The target was an HMA domain-containing protein from bacteria, possibly a single domain of it: MVKKVFLIKDMHCTACVMRVEGIEDDLPGIKHISASYQKQQMSVEYDENQVSEAQIISAVARLGYHVEMN

The starting binder was a 124-residue nanobody (VHH): QVQLQESGGGLVQAGGSLRLSCAASGRTLDNYVVGWFRQAPGKEREFVATVIWRYGVTVYADFVKGRFTLSRDNAKNMVYLQMNSLKPEDTAVYYCGAADERSANFRSSEGYYWGQGTQVTVSS

Backbone model:
Amino acid sequence: MVKKVFLIKDMHCTACVMRVEGIEDDLPGIKHISASYQKQQMSVEYDENQVSEAQIISAVARLGYHVEMN
Amino acid sequence: QVQLQESGGGLVQAGGSLRLSCAASGRTLDNYVVGWFRQAPGKEREFVATVIWRYGVTVYADFVKGRFTLSRDNAKNMVYLQMNSLKPEDTAVYYCGAADERSANFRSSEGYYWGQGTQVTVSS
């Protein structure tokens, strides 16, 4: 289990948050996901043996959002 | 399998710059994480910077601190590392690496295919 925070600076609304948090449905290794458009952040807790960092970033990018690390 | 060829290494004084290039062939990169790791003598290969090819998303190691910029040319299957403000601590063999997105963490060296490496030496 690891927990990581991702920056999503083009996430601006509640509907954006709902779409981003919905990646959990496509990635069963995610234990907990919480996004905030006020902070422009997504916090993800996941099983690193079931899902990769790259898969999480790709899932968000597929929705049309730009993801930054650090 | 993807094949990788690095170039652009050399000797440079501290504060100087180098641009590394990596040519990828053998496969499309759409499902790959591609980028740069480095290995100093007696140390493990460490993450520098990678890109998730399909989306162009880059990730940098903390020690980079804006000194290095990864870019890509999608049409040419090229990845570049512009290294500025080089320090003696950056001395290492730099490897271009590629891993399938589904099986590799982009911060880990496991699951990557590697080029031969290019030596970067930064003198004080």

The site considered here comprised a helix bearing target residues E53, A54, Q55, I57, S58, A61 and R62, with S52 just before it. It also included the target's strand residues K4 and L7, its loop residue K9 and its C-terminal stretch from V67 to N70. Numbering runs sequentially along each chain and follows no antibody scheme. All structures, and all verdicts on whether a mutation helped, hurt or preserved binding, were computed rather than measured. The starting nanobody could not be placed on the target with confidence.

## Design 1: Y55S/E101H

Y55S shrank an aromatic side chain in CDR2, and E101H removed a negative charge from CDR3. Neither original residue had known contacts. The pair scored below the starting design and was discarded. Its placement was also uncertain, so no contact could explain the decline.

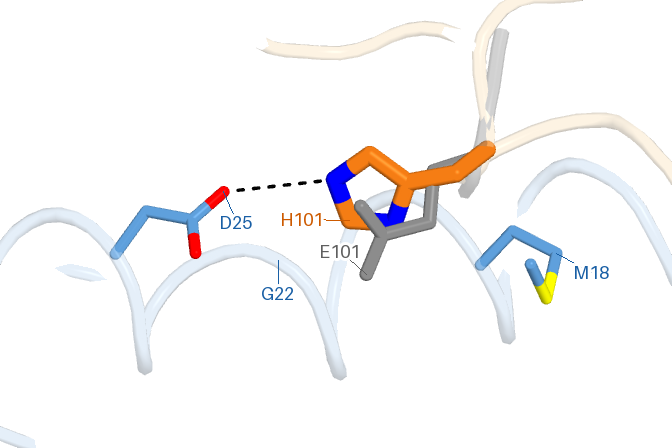
E101H near target M18, G22 and D25, with the old binder laid onto the new pose; close-ups show the old side chain in gray, the new one in orange and target residues in blue. Here and below, any dashes link polar atoms that lie close in one sampled model; the text counts only contacts that most of the models share.

## Design 2: A104S/F106I

Two CDR3 residues of the starting design, both without assignable contacts, were changed: A104 gained a hydroxyl, and F106 traded its ring for a branched aliphatic group. This combination was computed to be favorable and became the best design so far. A defined pose emerged, with I106 against target A54 and M69 and S104 grazing target S52, E53 and A54. Nonpolar packing may have helped seat the loop, but neither mutation could be credited alone.

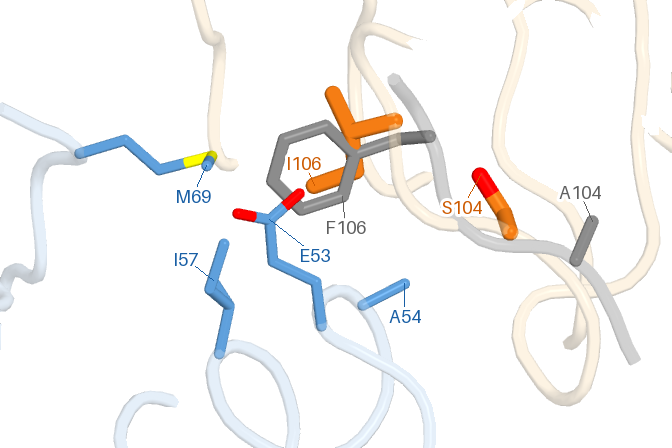
A104S/F106I beside target E53, A54, I57 and M69.

## Design 3: R107M

R107 in CDR3 formed a salt bridge with target E53 and leaned on target M69, while lying near the like charge of target K4. With methionine in its place, the design scored far above the best so far, and R107M was carried forward.

M107 kept the M69 contact, and the pose shifted. The binder's framework residue F47 now reached target M69, and its V57 moved from target I57 to S58 and A61. Binder Y55 left target A61 and R62. A neutral, flexible side chain probably suited the greasy M69 surface while relieving repulsion from K4, which together with the new pose seemed to outweigh the lost salt bridge.

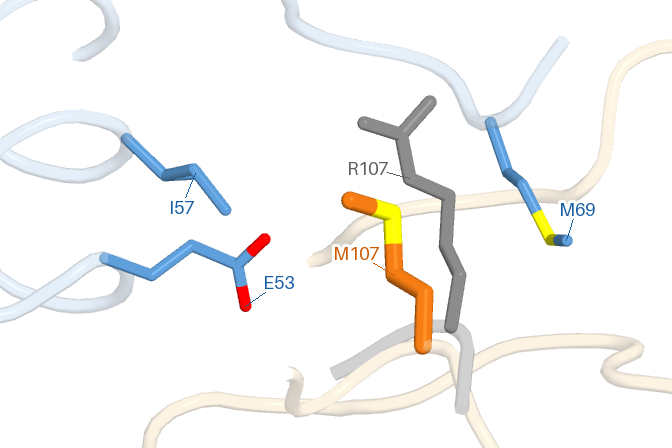
R107M with target E53, I57 and M69, the old binder laid onto the new pose.

## Design 4: I106V

In the shifted pose, binder I106 rested on target I57 and made a backbone hydrogen bond to target E53. Shortening it by one carbon was computed to be unfavorable, so isoleucine stayed. V106 retained both interactions and also pressed on target E53 and A54. The contacts therefore did not explain the loss, although valine may have filled the space less well.

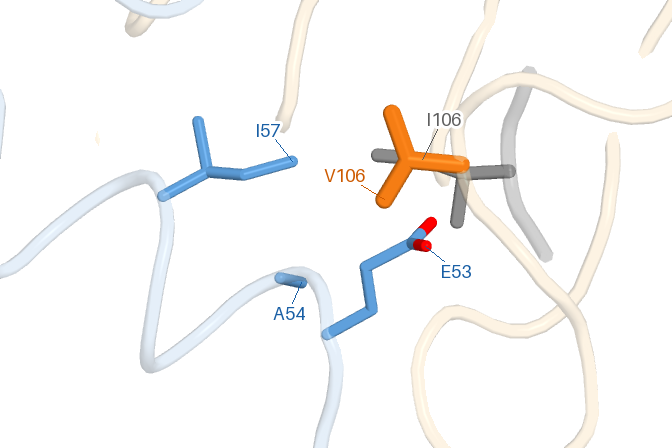
I106V next to target E53, A54 and I57.

## Design 5: Y55M/V57G

These mutations replaced the ring of CDR2 residue Y55, which lay on target S58, and deleted the side chain of V57, which covered target S58 and A61. The result fell far below the best design so far and was dropped. No reliable pose remained. Glycine removes packing surface and loosens a backbone, but losing the tyrosine could also have been responsible.

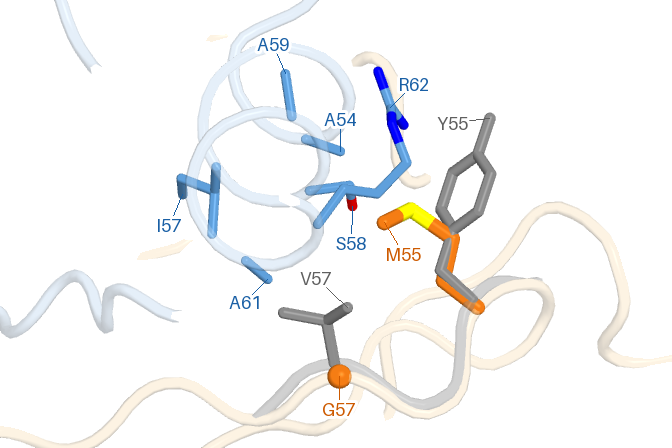
Y55M/V57G laid onto the earlier design's pose, beside target A54, I57, S58, A59, A61 and R62.

## Design 6: S104A/N105S

In CDR3, S104 hydrogen-bonded to target K4 through its backbone, while N105 only brushed target K4 and E53. Making both smaller left the score essentially level, and the mutations were not adopted. A104 kept the bond, and S105 made the same glancing contacts. A backbone interaction does not need the serine hydroxyl, which probably accounted for the tolerance at 104.

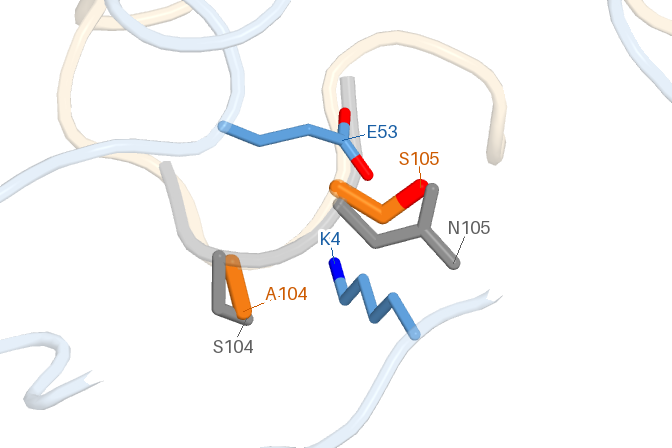
S104A/N105S with target K4 and E53.

## Design 7: I52L

Binder I52 in CDR2 sat against A54 and I57 on the target helix. Its isomer leucine was computed to be strongly unfavorable and was rejected. The model no longer placed the binder confidently. Leucine is similarly hydrophobic but branches one carbon farther from the backbone, so shape was the likely problem.

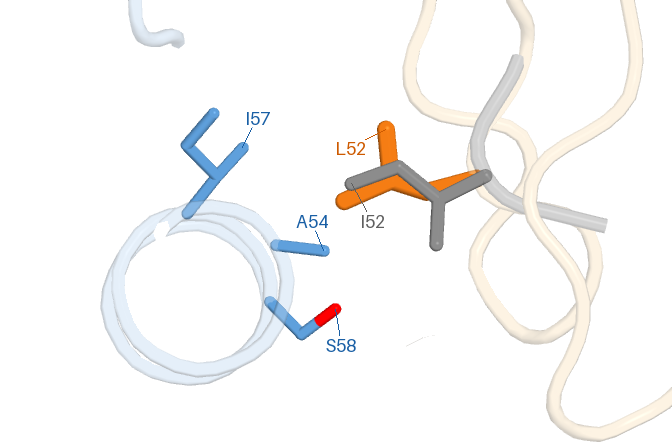
I52L facing target A54, I57 and S58.

## Design 8: I52M

The same isoleucine, with its contacts to target A54 and I57, was next changed to the longer, unbranched methionine. This design also scored far below the best so far, and I52 was retained. Again the pose was uncertain. Together, the two substitutions suggested that this spot needed the compact, beta-branched shape of isoleucine as well as its nonpolar character.

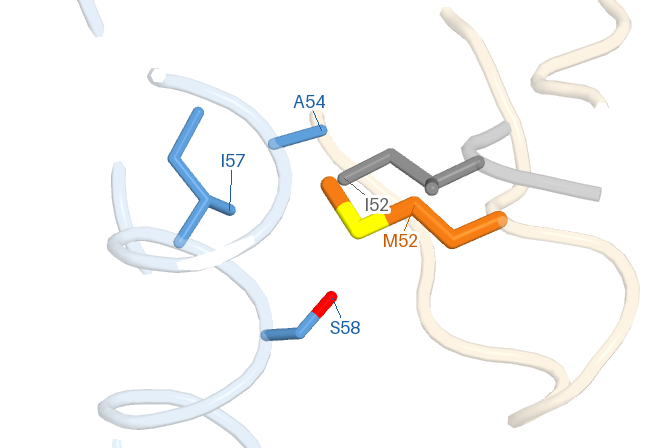
I52M facing target A54, I57 and S58.

## Design 9: Y55E/I106Y

Y55E put an acid where the binder's tyrosine met target S58. I106Y put a large ring at the position that touched target I57 and bonded to target E53 through its backbone. The computed effect was a steep decline, and neither was kept. With no dependable pose, the cause stayed open: lost aromatic packing at 55 and crowding at 106 were both plausible.

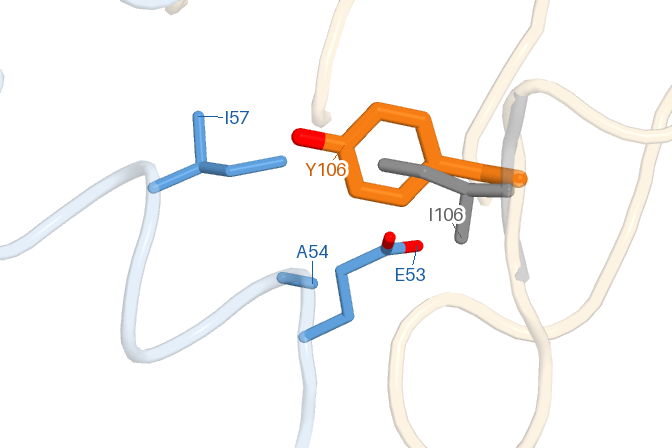
I106Y near target E53, A54 and I57, with the variant laid onto the earlier design's pose.

## Design 10: S104I

Binder S104, whose link to target K4 ran through its backbone, was replaced by a bulkier, nonpolar residue. The design scored about even with the best so far, which remained in place. I104 preserved the bond, and binder I106 picked up a contact with target A54. As with alanine earlier, the side chain at 104 appeared to matter little.

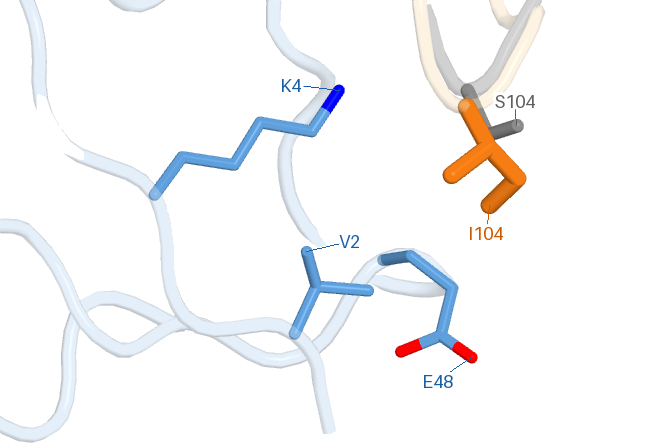
S104I with target V2, K4 and E48.

## Design 11: V59N

Binder V59 in CDR2 lay between I57 on the target helix and E68 near the target's C-terminus. Asparagine here was computed to be highly unfavorable and was set aside. The binder lost its defined placement. An amide pressed against I57 would probably give up bonds to water without finding new partners.

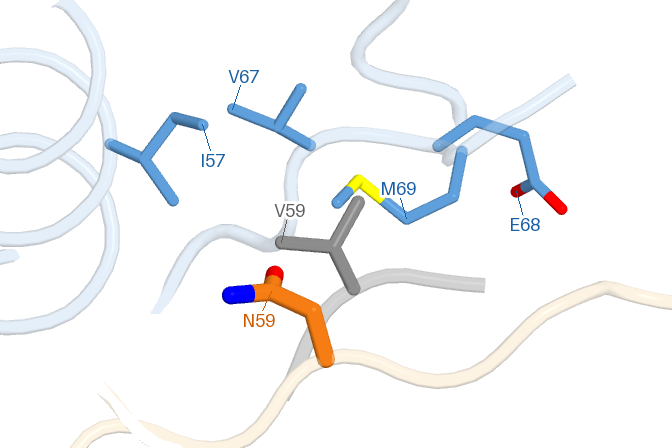
V59N among target I57, V67, E68 and M69.

## Design 12: V59F/N105H

V59F enlarged the binder residue touching target I57 and E68, while N105H put an imidazole where asparagine skimmed target K4 and E53. The pair scored far below the best design so far and went no further. No pose could be trusted. Taken with V59N, this was consistent with a need for a small nonpolar residue at 59, although histidine may have contributed.

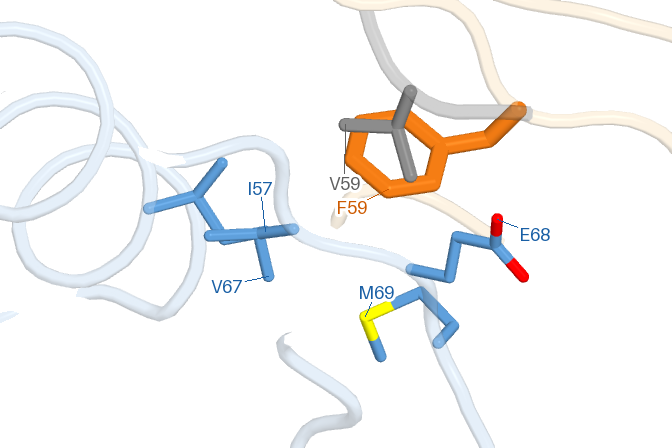
V59F among target I57, V67, E68 and M69.

## Design 13: E101N/R102Y

Two charged CDR3 residues were neutralized: E101, in light contact with target S52 and A54, and R102, which just reached target S52. The change proved sharply unfavorable in the calculation, so both originals stayed. The pose became unreliable. Such slight contacts did not explain so large a loss; one or both residues may have supported the loop's shape.

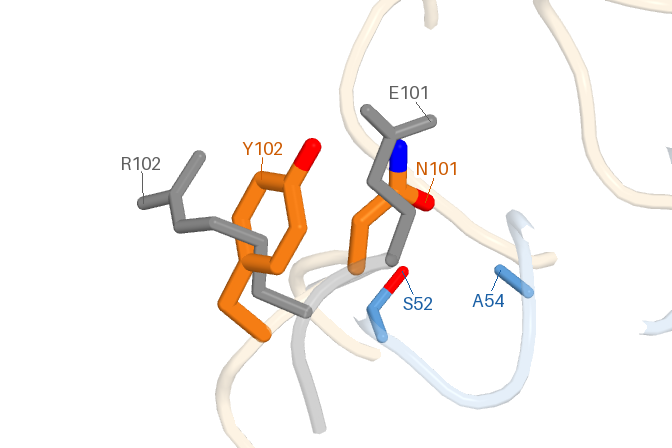
E101N/R102Y near target S52 and A54, laid onto the earlier design's pose.

## Design 14: E101Y/I106T

Binder E101, at the fringe of target S52 and A54, became tyrosine. Binder I106, lying on target I57 with its backbone bonded to target E53, became the smaller, polar threonine. The score dropped far below the best so far, and the pair was discarded. No convincing pose was found. Threonine may have weakened nonpolar packing, or tyrosine may have crowded the start of the helix; the design could not distinguish these.

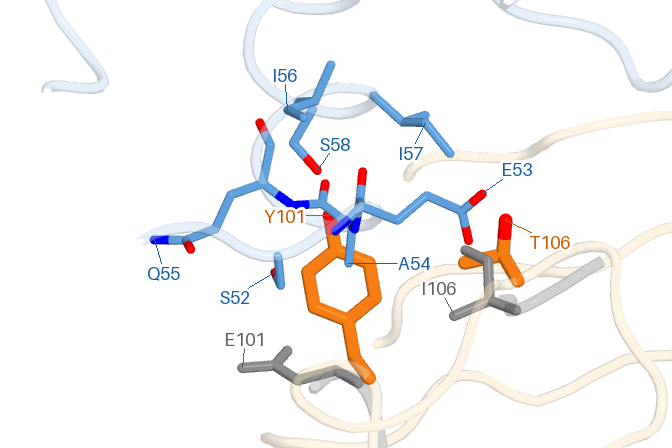
E101Y/I106T laid onto the earlier design's pose, alongside target residues S52 through S58.

## Design 15: V33Y

V33 in CDR1 had no consistent contact with the target. With tyrosine there, the design scored above the best so far and took its place.

Y33 packed against target A54 and hydrogen-bonded to both target E53 and the backbone of A54. The longer side chain apparently bridged a gap that valine could not, offering a ring to the small alanine and a hydroxyl to nearby polar groups. Other contacts adjusted: binder V59 moved from target E68 to M69, binder E101 settled onto target A54, and binder I106 left target I57. The hydrogen bond to target K4 passed from the backbone of binder S104 to N105.

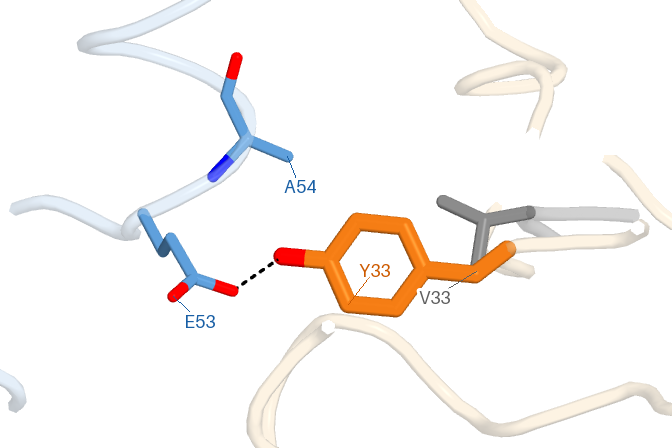
V33Y beside target E53 and A54.

## Design 16: M107R

Binder M107, now lying against target M69 and N70, was returned to its original arginine. The reversion was computed to be unfavorable, and methionine was kept. R107 still touched M69 and gained a hydrogen bond to the backbone of N70. However, binder Y33 lost its bond to the target A54 backbone, binder N105 lost its bond to target K4, and binder D62 no longer packed on target N70. As in design 3, methionine seemed the better fit, with arginine's new bond probably failing to repay the disturbance elsewhere.

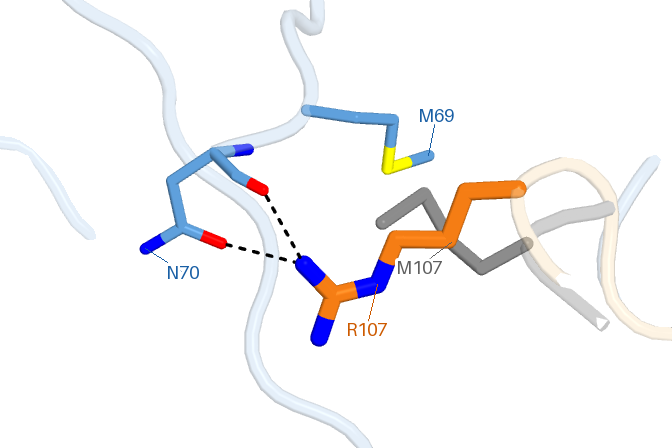
M107R with target M69 and N70.

## Design 17: V57H

Binder V57 covered S58 and A61 on the target helix. Histidine at this position scored far below the best design so far and was not retained. The complex could no longer be modelled with confidence. A larger, polar ring probably fitted poorly against these two small side chains.

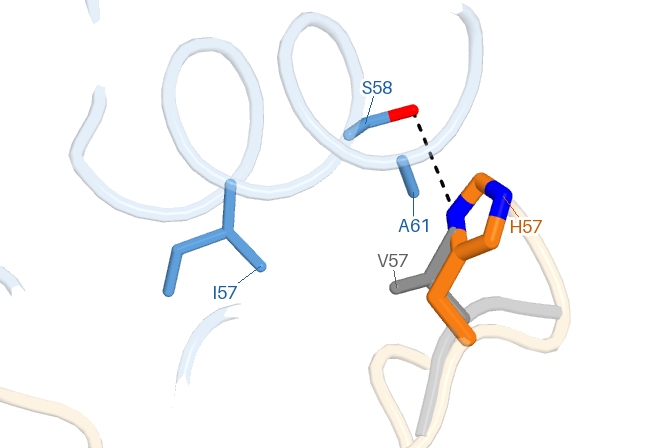
V57H against target I57, S58 and A61.

## The resulting binder

The best design overall was design 15, carrying V33Y/A104S/F106I/R107M: QVQLQESGGGLVQAGGSLRLSCAASGRTLDNYYVGWFRQAPGKEREFVATVIWRYGVTVYADFVKGRFTLSRDNAKNMVYLQMNSLKPEDTAVYYCGAADERSSNIMSSEGYYWGQGTQVTVSS

It scored far above the starting nanobody and had a confidently predicted interface.

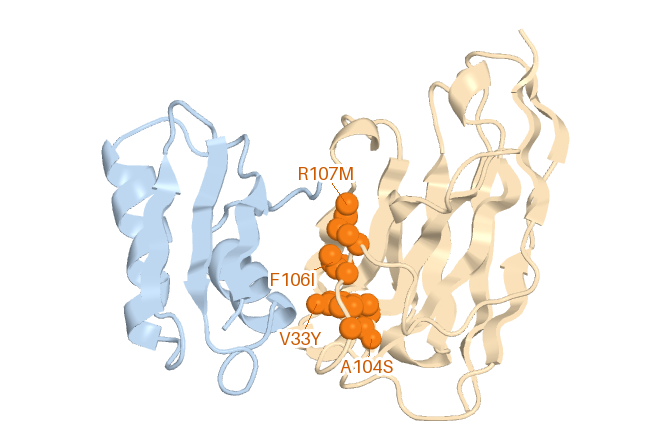
The whole final complex, with the target in pale blue, the binder in pale orange and side chains that differ from the start as orange spheres.

## What the target wants from a binder

On the target helix, the predictions favored closely fitting nonpolar side chains from CDR2: I52 against target A54 and I57, V57 against target S58 and A61, and V59 against target I57 and M69. Binder Y55 added a ring over target S58, though it was never changed alone. At the start of the helix, they favored tyrosine at binder position 33 for both packing and hydrogen bonding, and isoleucine over valine at 106, whose backbone bonded to target E53.

At the target's C-terminus, they favored neutral methionine at binder position 107, which joined F47 and V59 around target M69. The modelled framework also contributed, although it was never mutated. Binder Y60 and D62 made backbone hydrogen bonds with target M69, and D62 packed on target L7 and N70 and formed a salt bridge with target K9. Like charges remained close between binder D62 and target E68, and between binder K65 and target K9.

Binder position 104 tolerated varied side chains before Y33 was introduced. The predictions argued against arginine at 107, leucine or methionine at 52, histidine at 57 and asparagine at 59. They also counselled caution at 101 and 102, where every paired change was unfavorable. Overall, predicted binding favored a precise nonpolar fit along the helix and around M69, with hydrogen bonds to target E53 and K4 alongside it.